Student: The surface this binder covers combines nonpolar side chains on the target's helices with charged residues and neighboring loops. The target is an archaeal protein of the nucleotidyl transferase AbiEii/AbiGii toxin family.

Its sequence is: MEFVDKHTIRVEKELNSLDRLVIDFCNVLSNFTTYVIVSGYVAILFGRSRMSEDIDIIIDPINDTTIKRLNSELQKHGFYSINADKIKTICSLLNESYSVRFARKATIIPNIELKFAKNPFEELALRERLKVMLPYANIFVSPIELQIAFKRVVLGSDKDKEDALHLEIVFQDLIDRKLLKQLENELERDY

The starting minibinder, of 64 residues, is: MTEEERVRARRKRLARKAIRLAKKHGYEEEALEIMEKNEKGELTDSDMYKIFLFLLWLQRKRQQ

Tutor: Every structure and binding effect here is computed, with nothing measured in an assay.

Student: In the binder, helix 3 rests Asp45 on target Leu155 and Leu56 on target Leu146 and Leu183, while Arg62 pairs with target Glu186. Does the D45M, L56F, R62F variant enhance binding?

Tutor: No, it sharply reduces predicted binding, leaving no reliable pose. Crowding at position 56 or the lost salt bridge could contribute, but the mutations can't be separated.

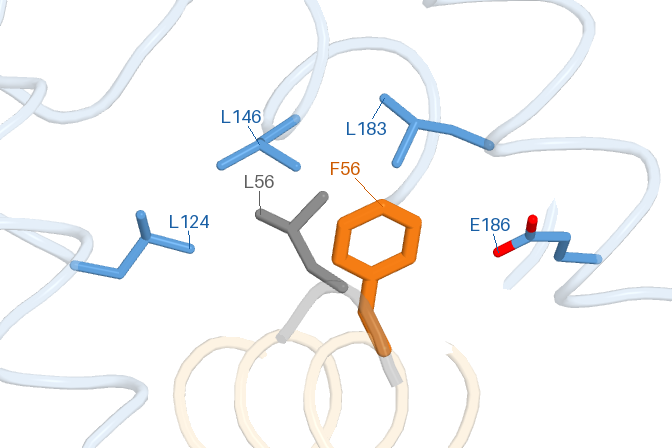
L56F near target Leu146 and Leu183, with the old side chain gray, the new one orange and target residues blue. Dashes in these pictures mark polar contacts in a single prediction; some don't hold up in repeat predictions, and the text doesn't count them.

Student: Binder Arg10, on helix 1, touches target Val153, Val154 and Glu188. Phe52 sits against target Leu146, Phe150, Val154 and Leu187, and Phe54 against target Phe121. R10M, F52L and F54K: good idea or bad?

Tutor: Bad idea; modelled binding drops steeply, and the binder's placement becomes uncertain. Disturbing several contact sites together may be too much.

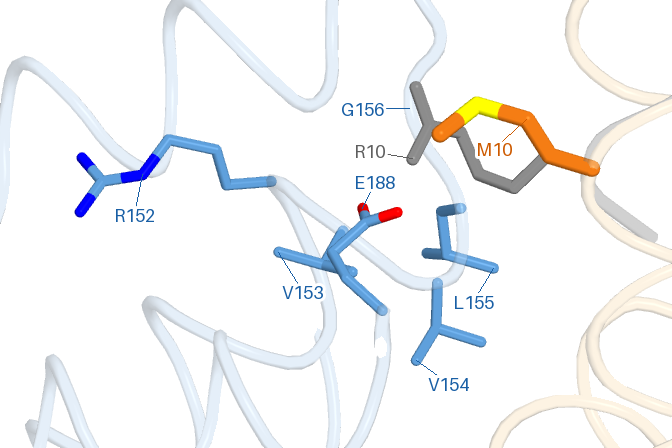
R10M overlaid on the earlier pose, near target Val153, Val154 and Glu188.

Student: Quick check on F54E alone, replacing that ring beside target Phe121: gain, loss or wash?

Tutor: A large predicted loss, with no dependable pose. The starting design seems to rely on that aromatic contact.

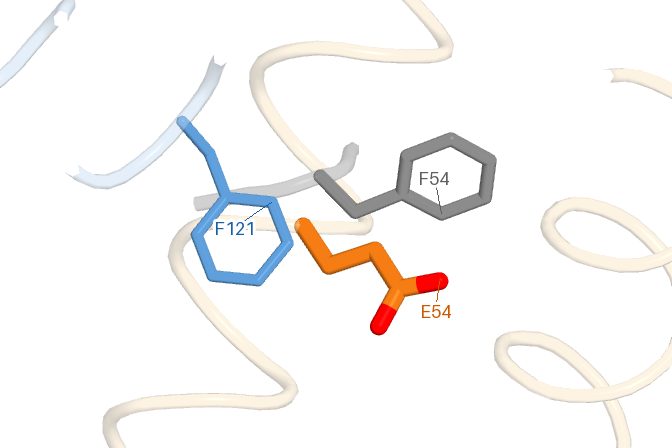
F54E beside target Phe121.

Student: A15V changes a helix 1 residue without steady target contact, and F54Q again replaces the partner of target Phe121. Is this variant the better binder?

Tutor: No, it's predicted far worse, and no clear pose emerges. Glutamine is neutral, which suggests the missing ring matters more than charge in this background, though A15V may contribute.

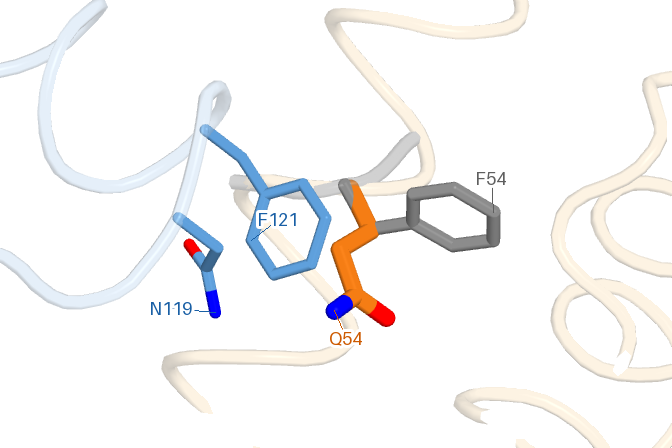
F54Q overlaid on the earlier pose, near target Asn119 and Phe121.

Student: Binder Arg6, on helix 1, lies near target Lys161. Asp45 touches target Leu155, and Leu53 meets target Phe121, Glu122 and Ala125. In what direction, if any, would R6N, D45E and L53I move binding?

Tutor: Downward, in the prediction. Asn6 has no steady partner, and Ile53 keeps only target Phe121. Glu45 gains a salt bridge to target Arg50 but approaches the target's acidic Asp160. Thinner packing and repulsion may outweigh that bridge.

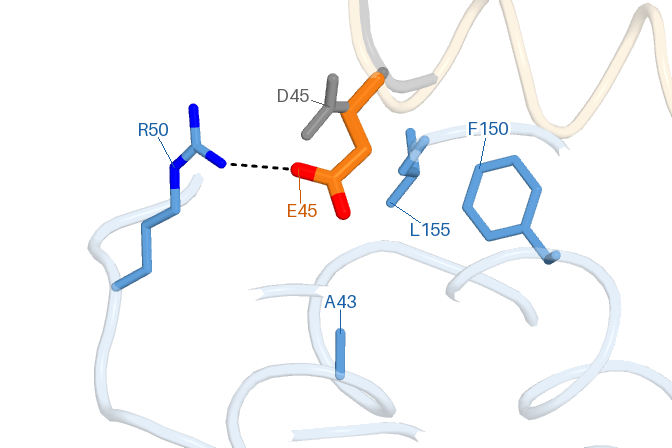
D45E near target Arg50, Phe150 and Leu155, with the old binder overlaid on the new pose.

Student: Binder Arg10 hydrogen-bonds to the target's Val153 backbone and forms a salt bridge with its Glu188. Should R10K be considered a gain-of-binding variant?

Tutor: No, predicted binding is about the same. Lysine keeps the backbone bond without the packing or salt bridge, so those seem dispensable. The starting design remains the running best.

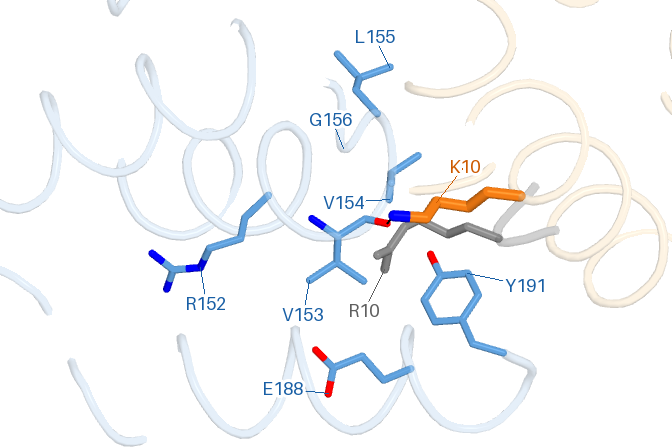
R10K near target Val153, Val154 and Glu188.

Student: Binder Phe52 occupies the nonpolar patch around target Phe150. Does F52L alone enhance binding?

Tutor: No, it reduces predicted binding. Leucine retains target Phe150, Val154 and Leu187 but misses Leu146. Reach across this patch probably matters, since new contacts elsewhere don't compensate.

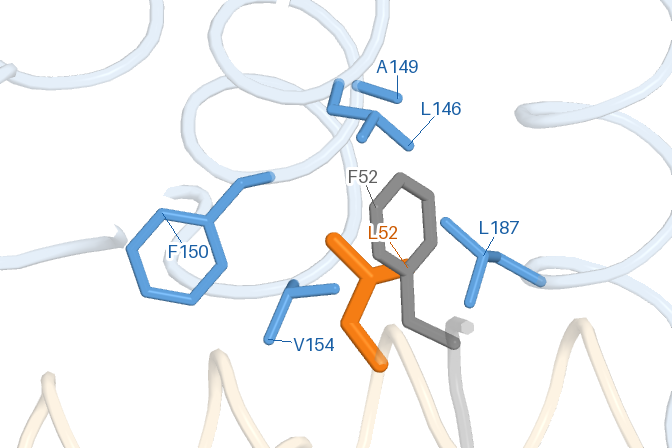
F52L among target Leu146, Phe150, Val154 and Leu187.

Student: On binder helix 1, Arg10 and Arg13 pair with target Glu188, and Arg20 bonds to the target's Tyr191 backbone. R10K, R13K and R20D: good idea or bad?

Tutor: Bad idea; computed binding falls a long way, with no trustworthy pose. R10K alone is neutral, so suspicion falls on the others. Aspartate, for one, lacks arginine's reach and hydrogen-bond donors.

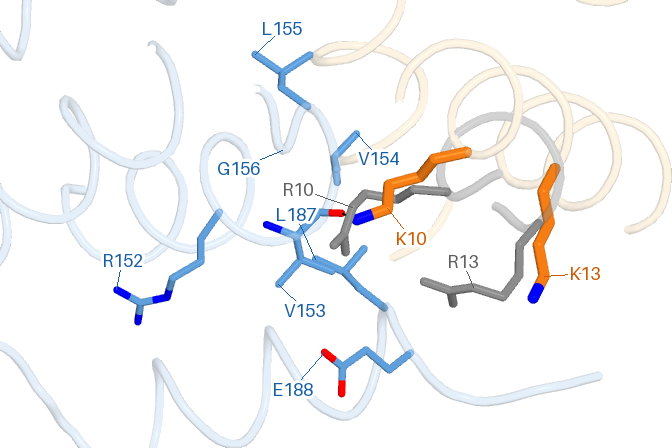
R10K and R13K near target Val153, Leu187 and Glu188.

Student: Binder Glu3 touches target Ser157 and Asp158, Leu21 has no steady partner, and Leu55 leans on target Leu187. E3I, L21V and L55R: gain, loss or wash?

Tutor: A heavy predicted loss, and the pose is unresolved. Isoleucine can't keep Glu3's bond to the target's Asp158 backbone, and arginine brings charge to a nonpolar contact. Either could hurt.

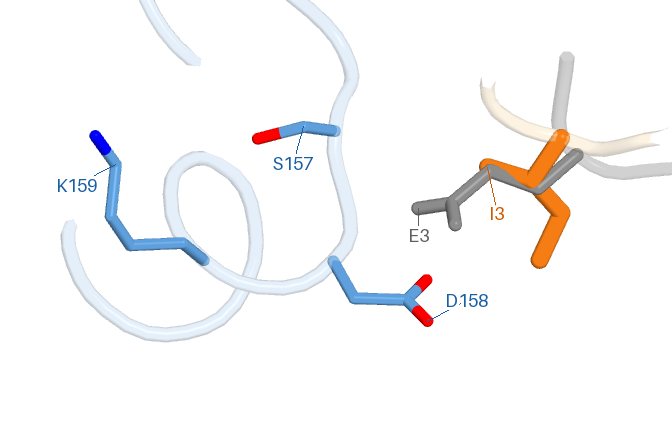
E3I beside target Ser157, Asp158 and Lys159.

Student: Back to binder Arg10, with its bond to target Val153 and bridge to target Glu188. Is R10N predicted to be the better binder?

Tutor: Yes, predicted better, and it becomes the running best. Asn10 hydrogen-bonds to the backbones of both target Val153 and Val154, while binder Arg13 gains a salt bridge to target Asp190. A short amide seems to fit this stretch of backbone better than a long, charged chain.

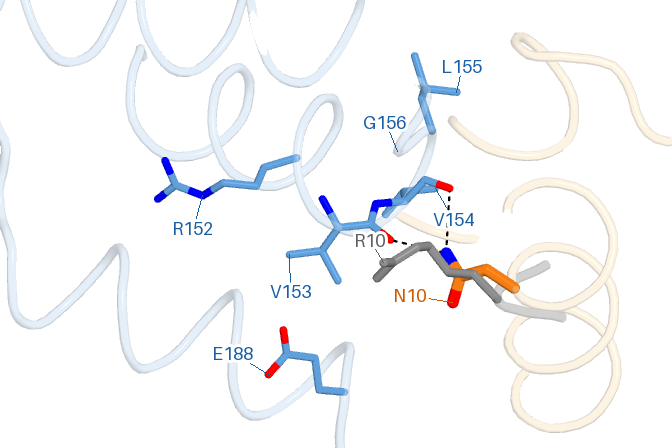
R10N near target Val153, Val154 and Gly156.

Student: Binder Glu4, Asn38 and Ser46, on helices 1, 2 and 3 respectively, have no steady target contacts. Which way, if any, would E4K, N38H and S46N move binding?

Tutor: Downward, as modelled. Their replacements find no steady partners either, so the contacts don't explain it.

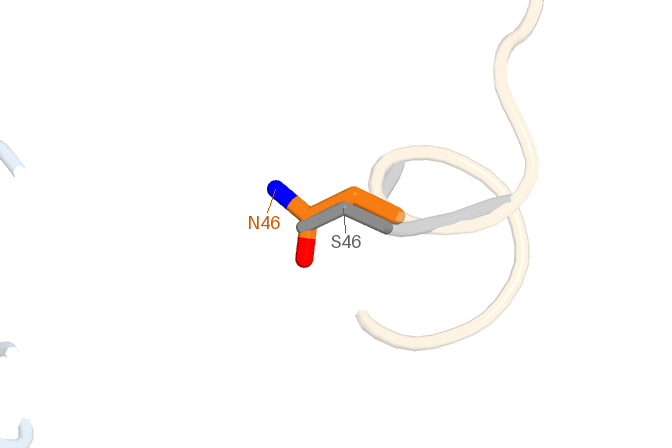
S46N, with no target residue close enough to draw.

Student: Binder Lys50 touches target Phe121 and sits near the target's like-charged Lys115. Phe52 fills its nonpolar patch, and Gln59 meets target Glu186. Should K50Y, F52M and Q59E count as a gain-of-binding variant?

Tutor: Yes, it gains predicted binding, and all three mutations join the running best. Tyr50 lies against target Ile58, Lys115 and Glu122. Met52 spans target Leu146, Phe150, Val154 and Leu187, and Glu59 adds a hydrogen bond to target Tyr191. Replacing repulsion with packing plausibly helps, and flexible methionine keeps the reach that leucine lacks, but no single mutation can take the credit.

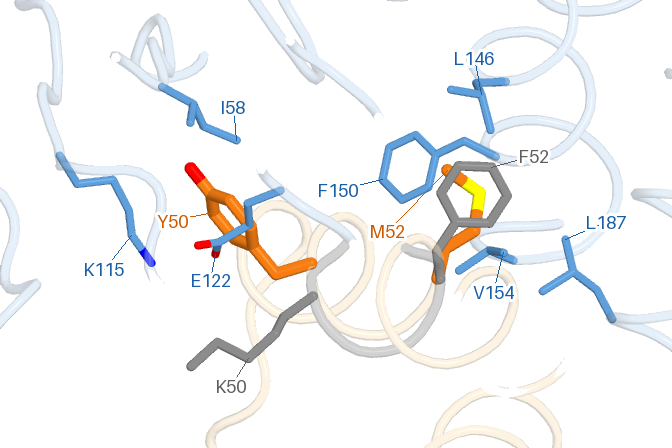
F52M and K50Y with target Ile58, Lys115, Leu146 and Phe150.

Student: Binder Arg13 now bonds to the backbones of target Leu187 and Glu188 and pairs with target Asp190. Does R13L enhance binding?

Tutor: No, it reduces computed binding. Leucine makes no lasting contact, probably because this polar site calls for hydrogen-bond donors and positive charge.

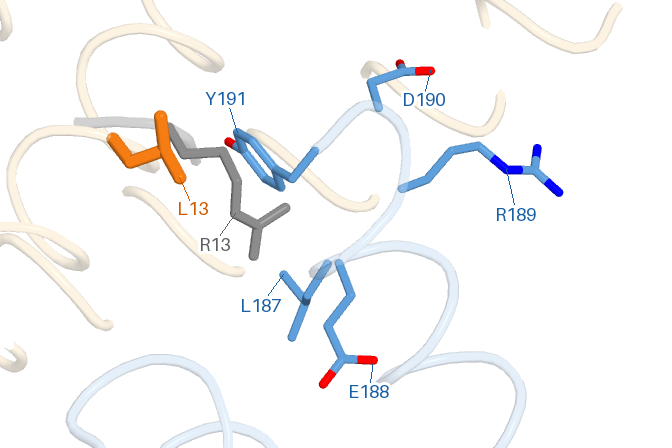
R13L near target Leu187, Glu188 and Asp190.

Student: Binder Phe54 still touches target Phe121, and Trp57 covers target Pro120 and Phe121. F54E with W57Y: good idea or bad?

Tutor: Good idea; predicted affinity rises, making this the running best. Glu54 stays against target Phe121, and Tyr57 adds target Leu124 to the old contacts. Binder Tyr27 settles onto target Pro120 and Phe121, and binder Glu30 bonds to target Asn119.

Student: How does that square with F54E alone?

Tutor: The surroundings differ, through W57Y and the mutations already carried forward. The tyrosines may supply the aromatic cover that Phe54 provides in the starting design. That doesn't show that glutamate itself helps.

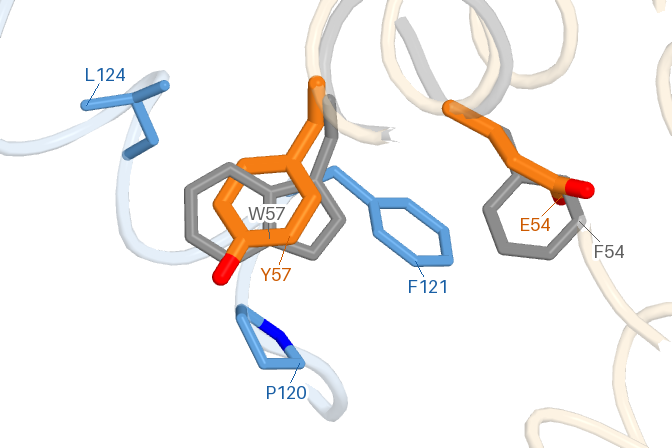
W57Y and F54E beside target Pro120, Phe121 and Leu124.

Student: Binder Arg6 now bonds to the target's Gly156 backbone and pairs with its Asp158, while Glu30 holds target Asn119. R6E with E30Y: gain, loss or wash?

Tutor: A predicted loss. Neither new residue keeps a steady contact, and binder Tyr27 leaves target Phe121. The lost polar links likely cost more than the added packing at binder Leu53 returns.

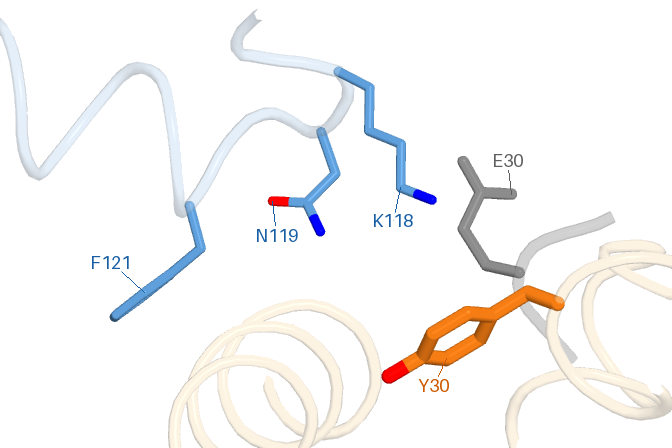
E30Y near target Lys118, Asn119 and Phe121.

Student: Tyr27, in a binder loop, covers target Pro120 and Phe121. Asp45 touches target Leu155, and Glu54 target Phe121. Is the Y27R, D45I, E54D variant the better binder?

Tutor: No, it's predicted far worse, without a convincing pose. Stripping cover from target Phe121 is one possible cause, though D45I could matter too.

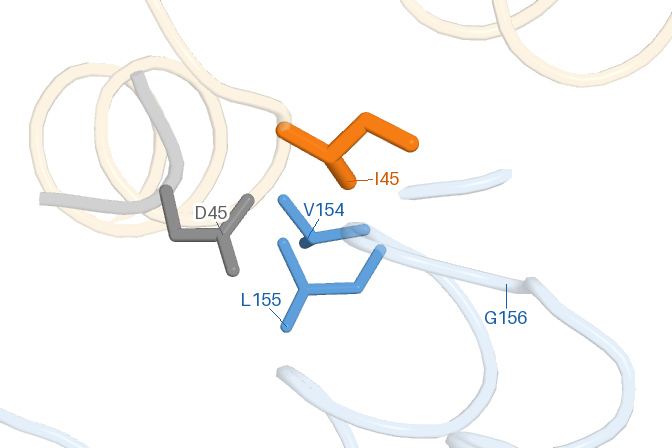
D45I overlaid on the earlier pose, near target Val154, Leu155 and Gly156.

Student: Binder Tyr50 rests on target Ile58, Lys115 and Glu122. In what direction, if any, would Y50G move binding?

Tutor: Downward, by prediction. Glycine only grazes target Phe121 and Glu122, and contacts shift elsewhere. The ring's packing probably matters, and glycine may also loosen the helix.

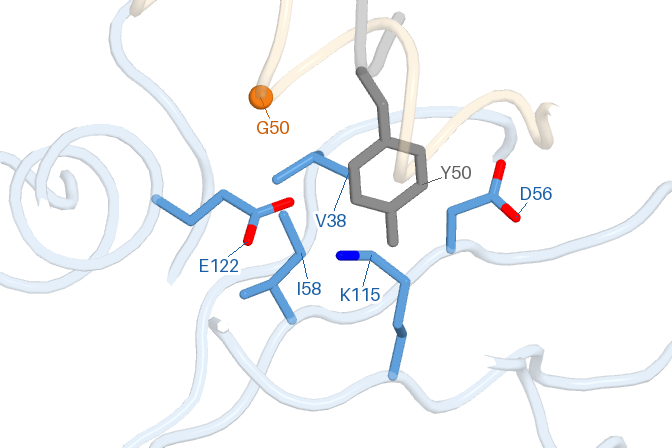
Y50G near target Ile58, Lys115 and Glu122.

Student: Which design comes out best overall?

Tutor: The one carrying R10N, K50Y, F52M, F54E, W57Y and Q59E. It is predicted to bind far better than the start, with a confidently modelled interface.

Its sequence is: MTEEERVRANRKRLARKAIRLAKKHGYEEEALEIMEKNEKGELTDSDMYYIMLELLYLERKRQQ

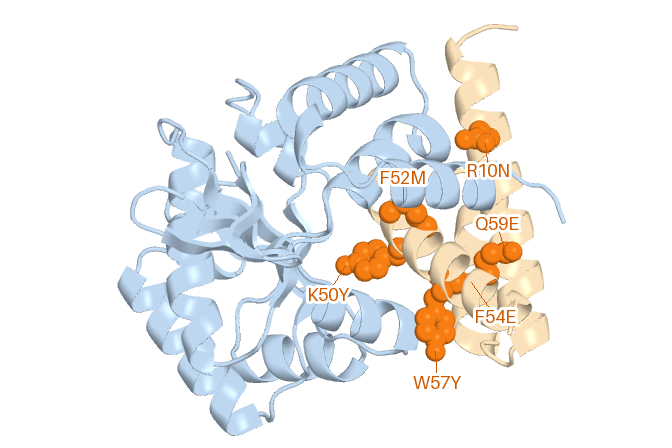
The final complex, with the target pale blue, the binder pale orange and side chains that differ from the start as orange spheres.

Student: So what does this target want from a binder?

Tutor: The predictions favor a largely nonpolar face on binder helix 3. Position 52 wants a hydrophobic side chain that reaches target Leu146 as well as Phe150, Val154 and Leu187, as methionine and phenylalanine do. Binder Leu55 and Leu56 extend that packing, and tyrosine suits position 50 beside target Ile58 and Lys115. Target Pro120 and Phe121 favor aromatic cover, here from binder Tyr27 and Tyr57.

Along binder helix 1, they favor hydrogen-bond donors for the target's backbone: a short amide at 10, arginine at 13 beside target Asp190, and probably arginine at 6 beside target Asp158.

They disfavor leucine at binder positions 13 and 52, glycine at 50, and removing Phe54 unless other residues appear to make up its packing on target Phe121.